# Fitting a minibinder to a helix and strand edge of LRRC20

The site on leucine-rich repeat-containing protein 20 (LRRC20) from Neoptera posed a mixed chemical problem. A short helix carrying nonpolar side chains lay beside a strand whose backbone offered hydrogen bonds, with polar and charged residues in between. A binder had to displace water from both surfaces and make up for whatever that water had been providing.

The target, possibly one domain of the full protein: MQVPDAVYHLMRNTELKTCDLSCNVIKKIPPKLAVKFSLITDLNLSHNQMSKLPDELADLALERLDISHNSFTTLPQVVFKMPKLRQLYANNNSIIEVESDEKSIKSESLELVDLRNNPLTPQCYDRLRAAKLHFHIDLSERVQEDWEDLTI

The starting minibinder, 70 residues long: MDYEKVIKKLEKYLDGEQKKTFLKDIKEFIKEHKGEKDLEIEVEKDEDGKPIIKLKFPGKNSMNITLTLN

A model of the two together, with the target as the first chain:
């Protein structure tokens, strides 16, 4: 499912501040969103069926991006290229790895990254928990599974 | 859907040159989608008094889109 093309014609870039596309069945966002909605500061894509973002979103000056409750398996690298991004919500996806160390995550604008409820590998979880970043990362508590205590 | 009601709300909530341009675009949008069953357009104000446009595309693969203006 995609946003109807006519919606992009309706939205002249000088008028639009926020775009909420949440709670749909969207699988892809076309690169033209970044061209047509060039002035938005908030993009809500939560509760969809997405697994990728177009690289062109780095051309926006988004301050808030919500990709929570989707089907991402990795954190899209484009989010670290957004020059004004302050808040990123990526909770409740299928993310197993965040490709980063402290030096590769150089966003100066980030304030919060929400990664709760993702199946991060233990190595990724431990690395992110120990990282000394200038922004806050929300992580789920690791719940010990019953099979981890089998001592019969 | 009573599109004249939507146009009147937009005329009330928009000002100046913004009003002329956006009203033209929304009228063309409505014209292009007259054949779509039950397309709904709602106009509200946010907490700061700025207009909110809600587009609802009902049907098998329904879609809801909410846009706010500067």
């Amino acid at each position: 499912m995609q946003v109807p093309d006519a919606v992009y014609h309706l939205m002249r870039n000088t008028e639009l501040k926020t775009c909420d596309l949440s709670c749909n069945v969207i699988k892809k966002i076309p690169p033209k969103l970044a061209v047509k909605f060039s002035l938005i500061t908030d993009l809500n894509l939560s509760h969809n069926q997405m697994s990728k973002l177009p690289d062109e979103l780095a051309d926006l000056a988004l301050e808030r991006l919500d990709i929570s409750h989707n089907s991402f398996t990795t954190l899209p690298q484009v989010v670290f290229k957004m020059p004004k991004l302050r808040q990123l919500y990526a909770n409740n996806n299928s993310i197993i790895e965040v490709e980063s160390d402290e030096k590769s995550i150089k966003s100066e604008s980030l304030e919060l990254v929400d990664l709760r409820n993702n199946p991060l590998t233990p190595q990724c979880y431990d690395r992110l928990r120990a990282a000394k970043l200038h922004f806050h990362i929300d992580l789920s508590e690791r719940v010990q599974e019953d099979w981890e205590d089998l001592t019969i | 859907m009573d599109y004249e009601k939507v146009i009147k709300k937009l005329e009330k909530y928009l000002d100046g040159e913004q009003k002329k341009t956006f009203l033209k675009d929304i009228k063309e949008f409505i014209k292009e989608h007259k054949g779509e069953k039950d397309l709904e357009i709602e106009v509200e104000k946010d907490e700061d008094g700025k207009p909110i446009i809600k587009l609802k595309f009902p049907g098998k693969n329904s879609m809801n889109i909410t846009l706010t203006l500067n």

Every complex described here was modelled and every outcome predicted, with nothing measured. In the starting model, the binder's third strand paired with the target's strand, while its second helix and second strand faced the target's helix. Each mutant was made from the best design so far, called the parent, and compared with it. All changes were in the binder.

## The pairing strand and the loop leading into it

The Ile65Glu mutant showed far poorer predicted binding than the starting design. Ile65, on the binder's third strand, had rested against target Val7 and Leu21, whereas the mutant could not be placed on the target with any certainty. There were thus no new contacts to interpret, but the likely difficulty was the cost of stripping water from a carboxylate among nonpolar side chains.

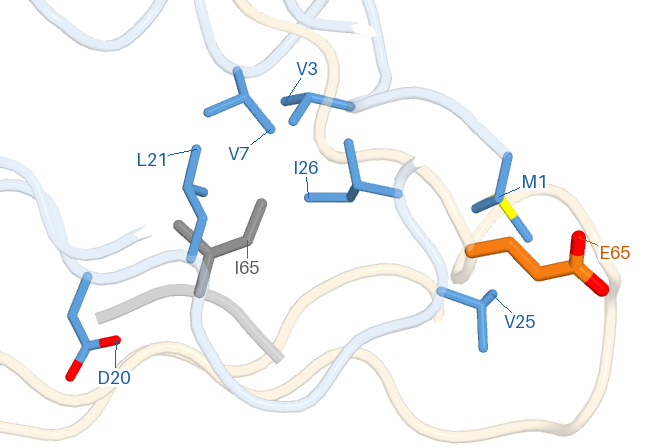
Ile65Glu laid onto the parent's pose near target Val3, Val7 and Leu21, with the old side chain gray, the new one orange and target residues blue. Only one of the repeated predictions is pictured each time, with dashes for its possible hydrogen bonds; the description keeps to bonds found in a majority of the models.

The target was predicted to associate about as readily with the Asn61Asp mutant as with the parent, which was retained. Either side chain in this binder loop lay against target Met1. The two are nearly the same shape, and the added charge could presumably stay hydrated here.

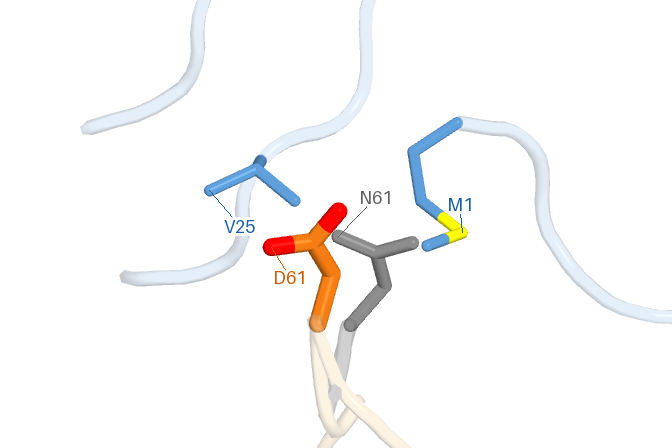
Asn61Asp with target Met1 and Val25.

Following Thr21Gln and Ile65Tyr together, the complex showed impaired binding in the model. Gln21, on the binder's second helix, only grazed target Asn13. Tyr65 kept the isoleucine's contacts and also reached target Val3, Pro4 and Asn24, but binder Met63 lost its hold on target Gln2, Val3 and Ile26. The large ring may have crowded its neighbour on the strand, although neither change was tested alone.

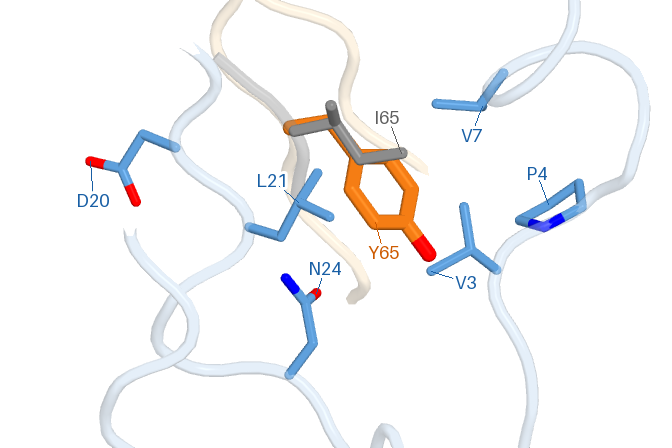
Ile65Tyr among target Val3, Pro4, Val7, Leu21 and Asn24.

Introduced into the binder, Thr68Asp severely compromised the predicted affinity. Thr68 had paired its backbone with target Lys17 and Thr18 and made further hydrogen bonds to Thr18. Aspartate still touched that residue, but of those bonds it kept only the backbone pairing with it. Threonine favors an extended strand and can donate a hydrogen bond from its side chain; aspartate does neither, which probably loosened the pairing.

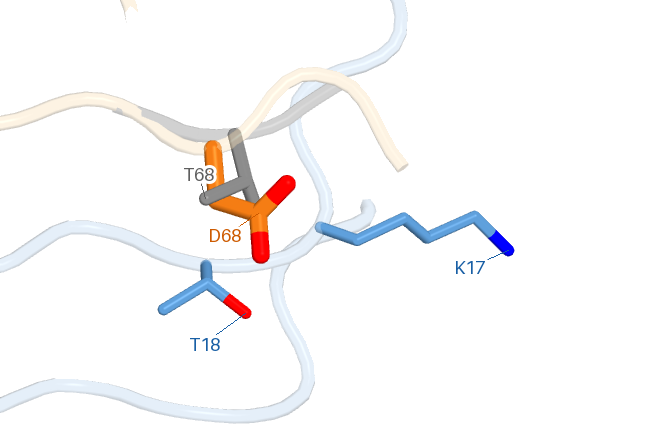
Thr68Asp opposite target Lys17 and Thr18.

The Leu69Lys mutant showed poorer computed binding. Near the end of the binder's third strand, leucine had lain against target Glu15 and Leu16, while lysine merely brushed these and target Lys17. No salt bridge formed with the glutamate, so the change appeared to give up nonpolar packing for little return.

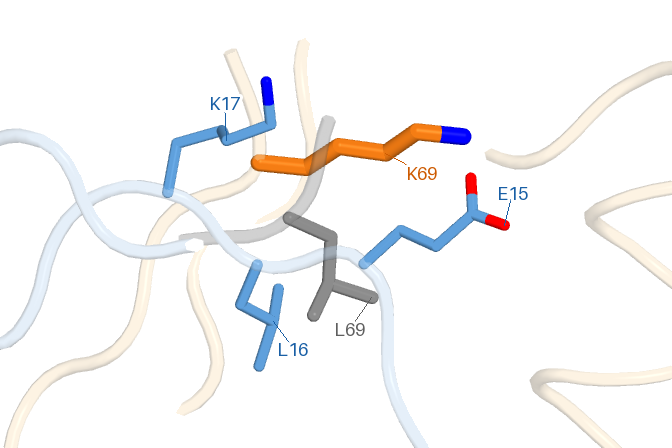
Leu69Lys beside target Glu15, Leu16 and Lys17.

## The face against the target helix

With Glu32Lys and Leu55Phe together, the binder was predicted to associate more readily with the target, and this mutant became the parent. Leu55, on the binder's second strand, had touched target Val7 and Leu10, and the phenylalanine extended that coverage to target Met11. Binder position 32 made no lasting contact with either side chain. Fuller packing against the helix was the natural explanation, but the charge reversal could also have contributed, and the two were not separated.

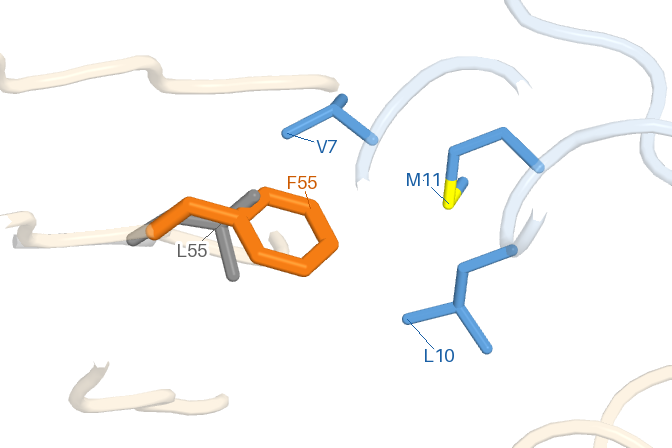
Leu55Phe against target Val7, Leu10 and Met11.

Following Phe29Ile and Leu69His, modelled binding was impaired. Ile29, on the binder's second helix, still met target Ala6 and Leu10, though with a smaller side chain. His69 retained target Leu16 but lost target Thr14, which leucine had touched in this parent. Binder Phe55 also slipped off target Val7 and Met11. Both changes reduced the nonpolar surface on offer, and either might have been responsible.

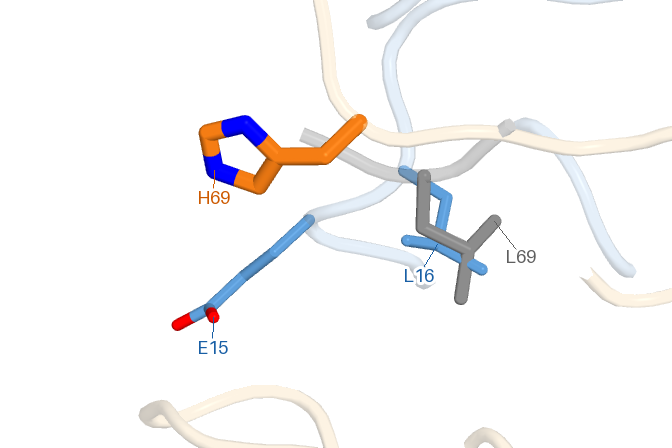
Leu69His near target Glu15 and Leu16, with the parent laid onto the mutant's pose.

## Across the binder's sheet

Introduced together, Met63Lys and Thr68Gln greatly reduced the expected affinity. Binder Met63 had nestled among target Met1, Gln2, Val3 and Ile26, whereas lysine reached only Met1 and Pro4. Gln68 preserved the backbone pairing and a hydrogen bond to target Thr18. The contacts therefore cast more suspicion on a charge entering a largely nonpolar patch, though losing threonine's strand preference might also have mattered.

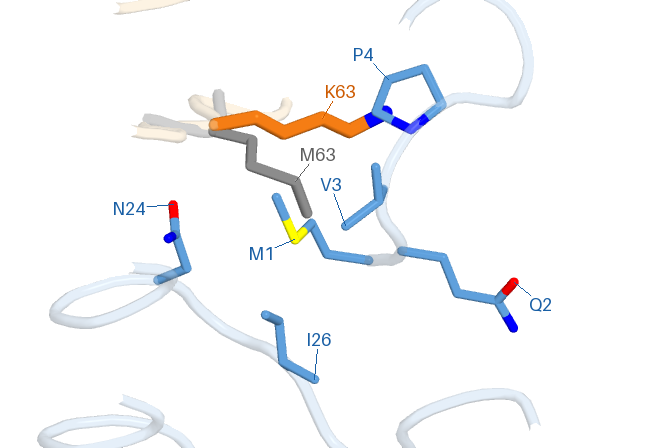
Met63Lys with target Met1, Gln2, Val3, Pro4 and Ile26.

The Ser62Pro mutant showed essentially unchanged predicted binding and was not kept. Serine had skimmed target Met1 and Asn24, and proline skimmed only the latter. Proline restricts the backbone and removes an amide hydrogen, but this peripheral binder loop apparently accommodated it, despite some shifts in packing elsewhere.

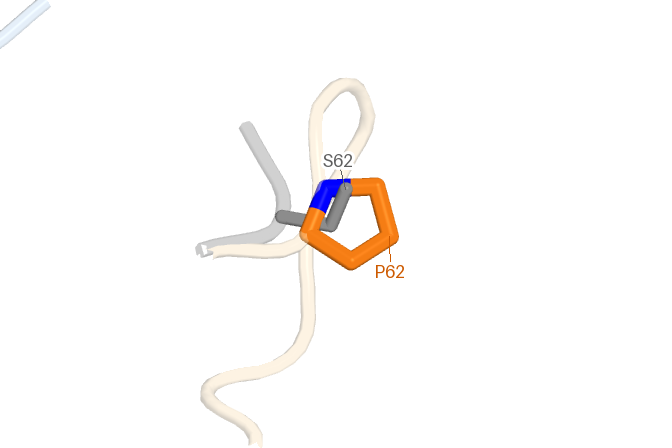
Ser62Pro, with no target residue close enough to draw.

The target was predicted to associate far less readily with the Leu67Tyr mutant. Leu67, on the binder's third strand, had fitted among target Met11, Leu16 and Cys19, between helix and strand. Tyrosine added target Val7 and Phe37, but the salt bridge from binder Asp25 to target Arg12 disappeared. The longer ring may have wedged the surfaces apart or buried its hydroxyl without a partner. Touching more residues evidently did not amount to fitting them better.

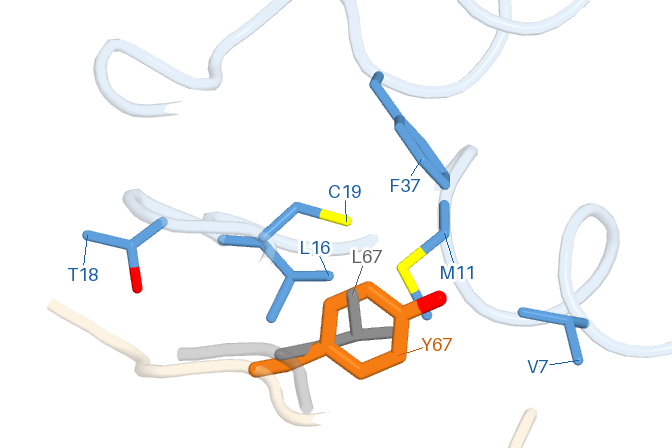
Leu67Tyr among target Val7, Met11, Leu16, Cys19 and Phe37.

Following Ile52Val, the complex showed improved computed binding, and the change was carried forward with Glu32Lys and Leu55Phe. Neither isoleucine nor valine at this position on the binder's second strand made steady contact with the target, and no contacts changed elsewhere. The interface offered no explanation for the gain.

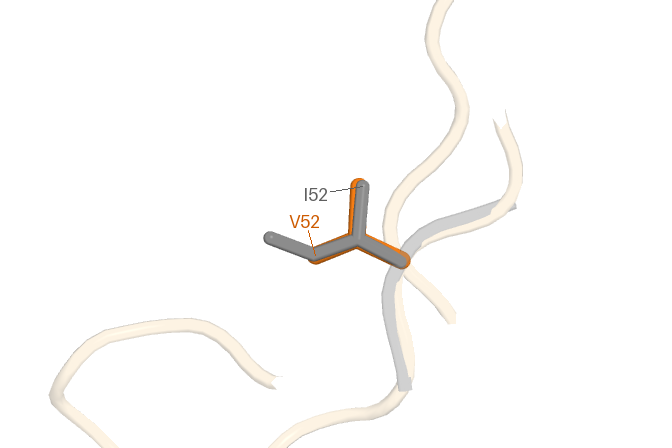
Ile52Val, with no target residue within drawing distance.

Introduced into this new parent, Leu67Ile sharply lowered the predicted affinity. Isoleucine kept target Met11 and Leu16 but no longer reached Cys19, and binder Leu69 came away from target Thr14. The two side chains are isomers, with isoleucine branching closer to the backbone. Taken with the tyrosine result, this suggested a pocket that selected for leucine's shape as well as its nonpolar character.

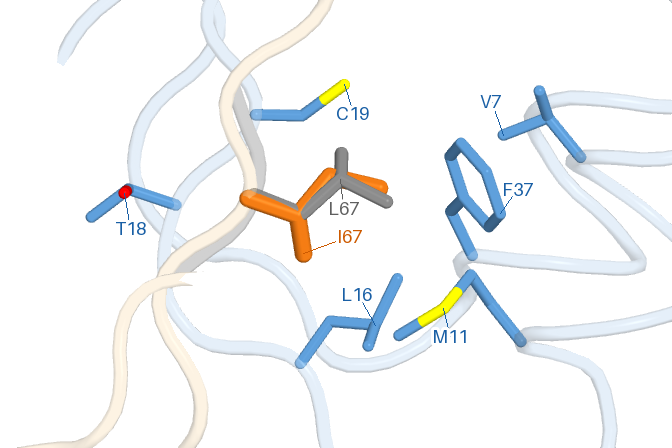
Leu67Ile with target Met11, Leu16, Cys19 and Phe37.

## Around target Leu10

The Phe55Gly mutant showed far poorer modelled binding. In this parent the ring had leaned on target Leu10. Glycine made no lasting contact, and nearby binder Phe57 lost target Pro4. Removing the side chain probably left a gap over the helix, and glycine's flexibility may also have unsettled the binder's second strand.

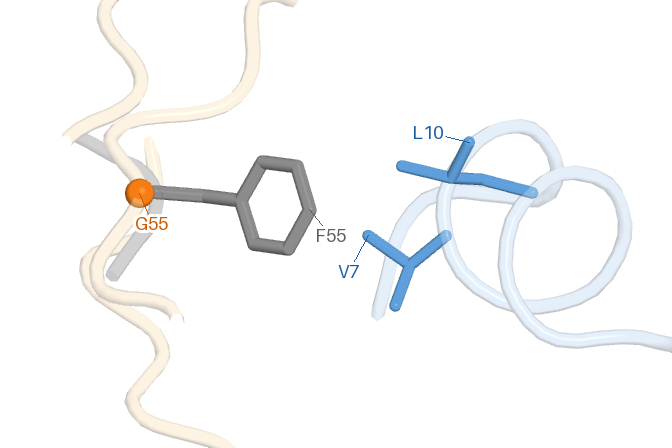
Phe55Gly facing target Val7 and Leu10.

Carrying Thr21Ser and Phe29Ile, the binder was expected to associate less readily than the parent. Ser21 stayed against target Asn13 and gained a hydrogen bond to it, while binder Asp25 lost its own bond to that residue. Ile29 again kept target Ala6 and Leu10. Both mutants containing Phe29Ile had now fared worse, hinting that the broad ring covered this end of the helix better, but each had also carried another change.

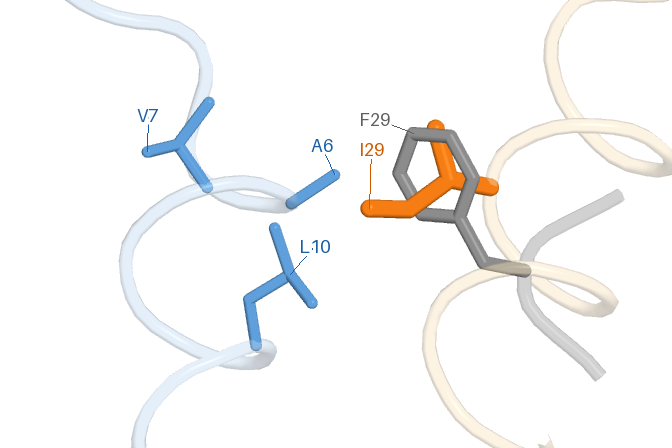
Phe29Ile over target Ala6, Val7 and Leu10.

Following Phe55Tyr, predicted binding was impaired. Tyrosine touched target Val7 and Met11 as well as Leu10, while binder Met63 lost target Val3. The only chemical addition was a hydroxyl, and it found no hydrogen bond with the target. Placing that polar group among nonpolar side chains plausibly cost more than the wider contact repaid.

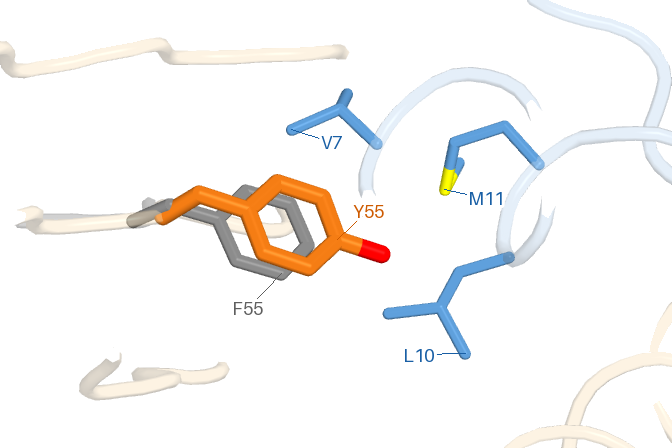
Phe55Tyr beside target Val7, Leu10 and Met11.

Introduced together, Phe22Val and Thr68Val severely compromised the computed affinity. Phe22, on the binder's second helix, had covered target Leu10 and Met11. Valine touched only target Thr14, and the salt bridge between binder Asp25 and target Arg12 was lost. Val68 maintained the backbone pairing but, lacking a hydroxyl, gave up the side-chain hydrogen bond to target Thr18. Each change removed something, so the damage could not be apportioned.

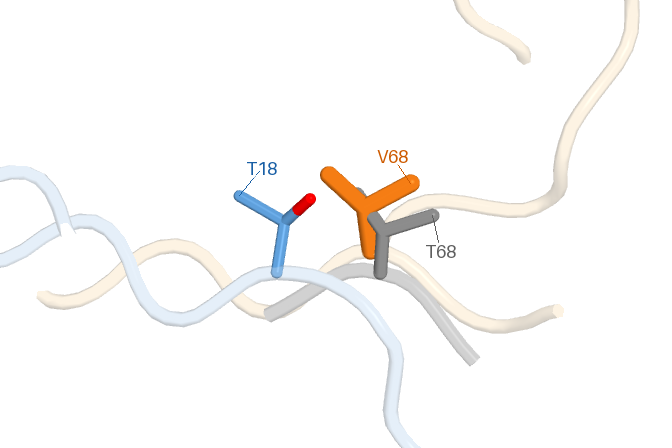
Thr68Val opposite target Thr18.

The Phe22Ile mutant showed much poorer predicted binding. Isoleucine held on to target Met11 but lost Leu10, and binder Asp25 no longer hydrogen-bonded to target Asn13. Here a change at position 22 sufficed on its own. Like valine, the shorter, branched side chain seemed unable to span the part of the helix that the ring had covered.

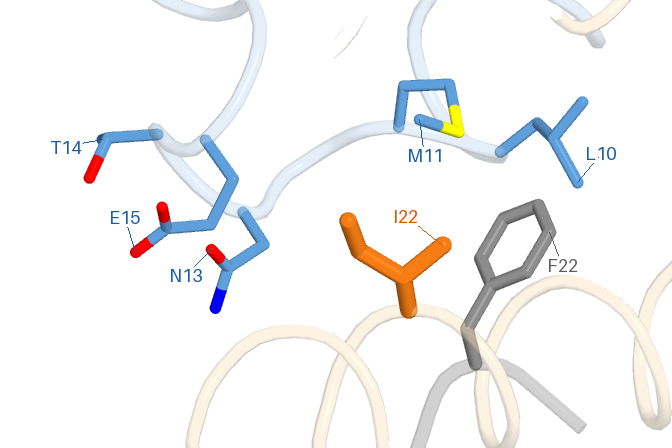
Phe22Ile near target Leu10, Met11, Asn13 and Thr14.

## The target's N-terminal segment and adjoining helix

The target was predicted to associate more readily with the Met63Leu mutant, which became the parent. At the start of the binder's third strand, leucine kept target Met1 and exchanged Gln2, Val3 and Ile26 for Pro4 and Asn24. Binder Asn61 meanwhile moved from target Met1 to Val25. Leucine is nonpolar and less flexible than methionine, so it may have settled here at a smaller cost. Lysine had also reached target Met1 and Pro4, but had brought a charge with it.

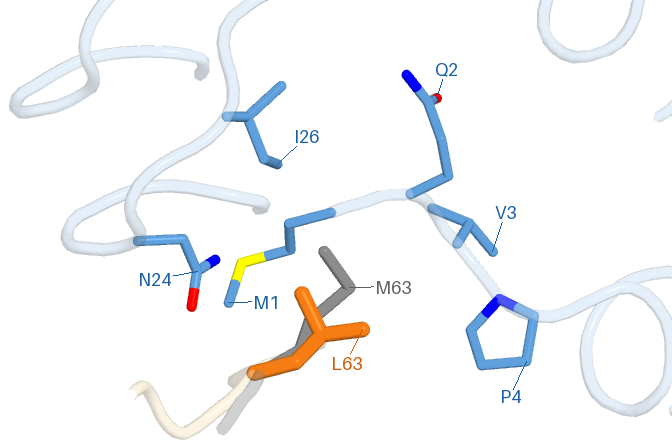
Met63Leu among target Met1, Val3, Pro4, Asn24 and Ile26.

Following Phe55Tyr, this time in the parent containing Leu63, modelled binding was greatly impaired. Tyrosine again spread over target Val7, Leu10 and Met11. Binder Phe22 lost target Thr14, binder Asp25 lost its hydrogen bond to target Asn13, and binder Asp48 lost its salt bridge to target Lys17. An unfavorable result in both backgrounds strengthened the inference that the hydroxyl did not suit this surface, and the disturbed polar contacts might explain the larger penalty here.

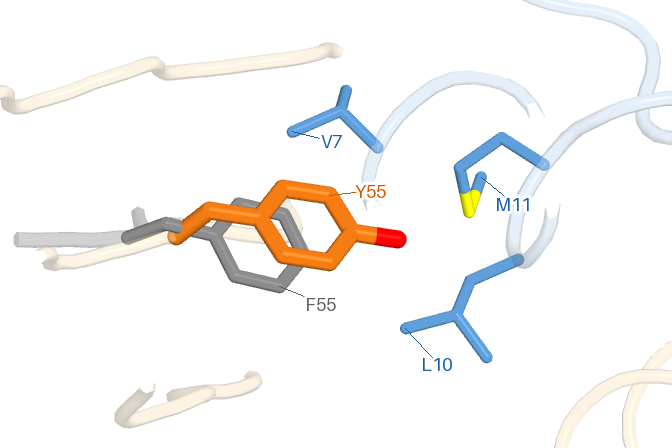
Phe55Tyr with target Val7, Leu10 and Met11.

## The interface as a whole

The best design combined Glu32Lys, Ile52Val, Leu55Phe and Met63Leu. It was predicted to bind far better than the starting design, and its interface was modelled with confidence.

Its sequence: MDYEKVIKKLEKYLDGEQKKTFLKDIKEFIKKHKGEKDLEIEVEKDEDGKPVIKFKFPGKNSLNITLTLN

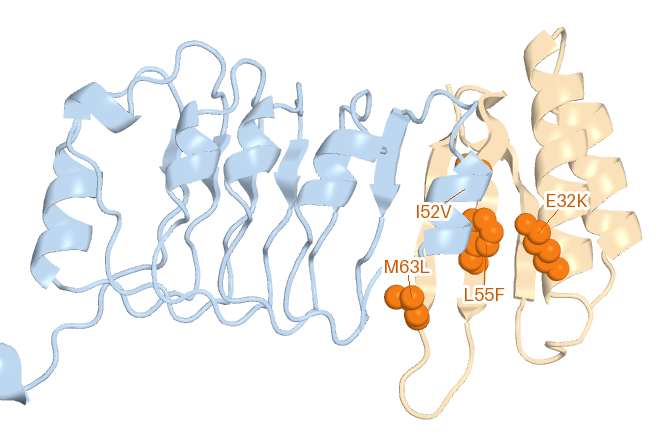
The whole final complex, with the target pale blue, the binder pale orange and the side chains that differ from the start shown as orange spheres.

The predictions favored a binder that paired a strand with the target's backbone from Glu15 to Asp20 and set closely fitting nonpolar side chains along it. Leucine was preferred at binder position 67, in the pocket formed by target Met11, Leu16, Cys19 and Phe37, and at position 63, beside target Met1 and Pro4. Binder Ile65 and Leu69 completed that row, while Thr68 supplied both a strand-forming shape and a hydroxyl for target Thr18.

Over the target helix, the predictions favored phenylalanine at binder positions 22 and 55, and less certainly at 29, all converging on target Leu10. Binder Asp25 and Asp48 made flanking salt bridges to target Arg12 and Lys17, though neither was tested directly, and binder loop positions 61 and 62 tolerated the changes tried. The models argued against charges at binder positions 65, 68, 69 and probably 63, against tyrosine at 55 or 67, and against shrinking the rings on the helix. Even a switch to leucine's own isomer was disfavored at position 67, so the side chains that fared best were those matching the target's shape as well as its polarity.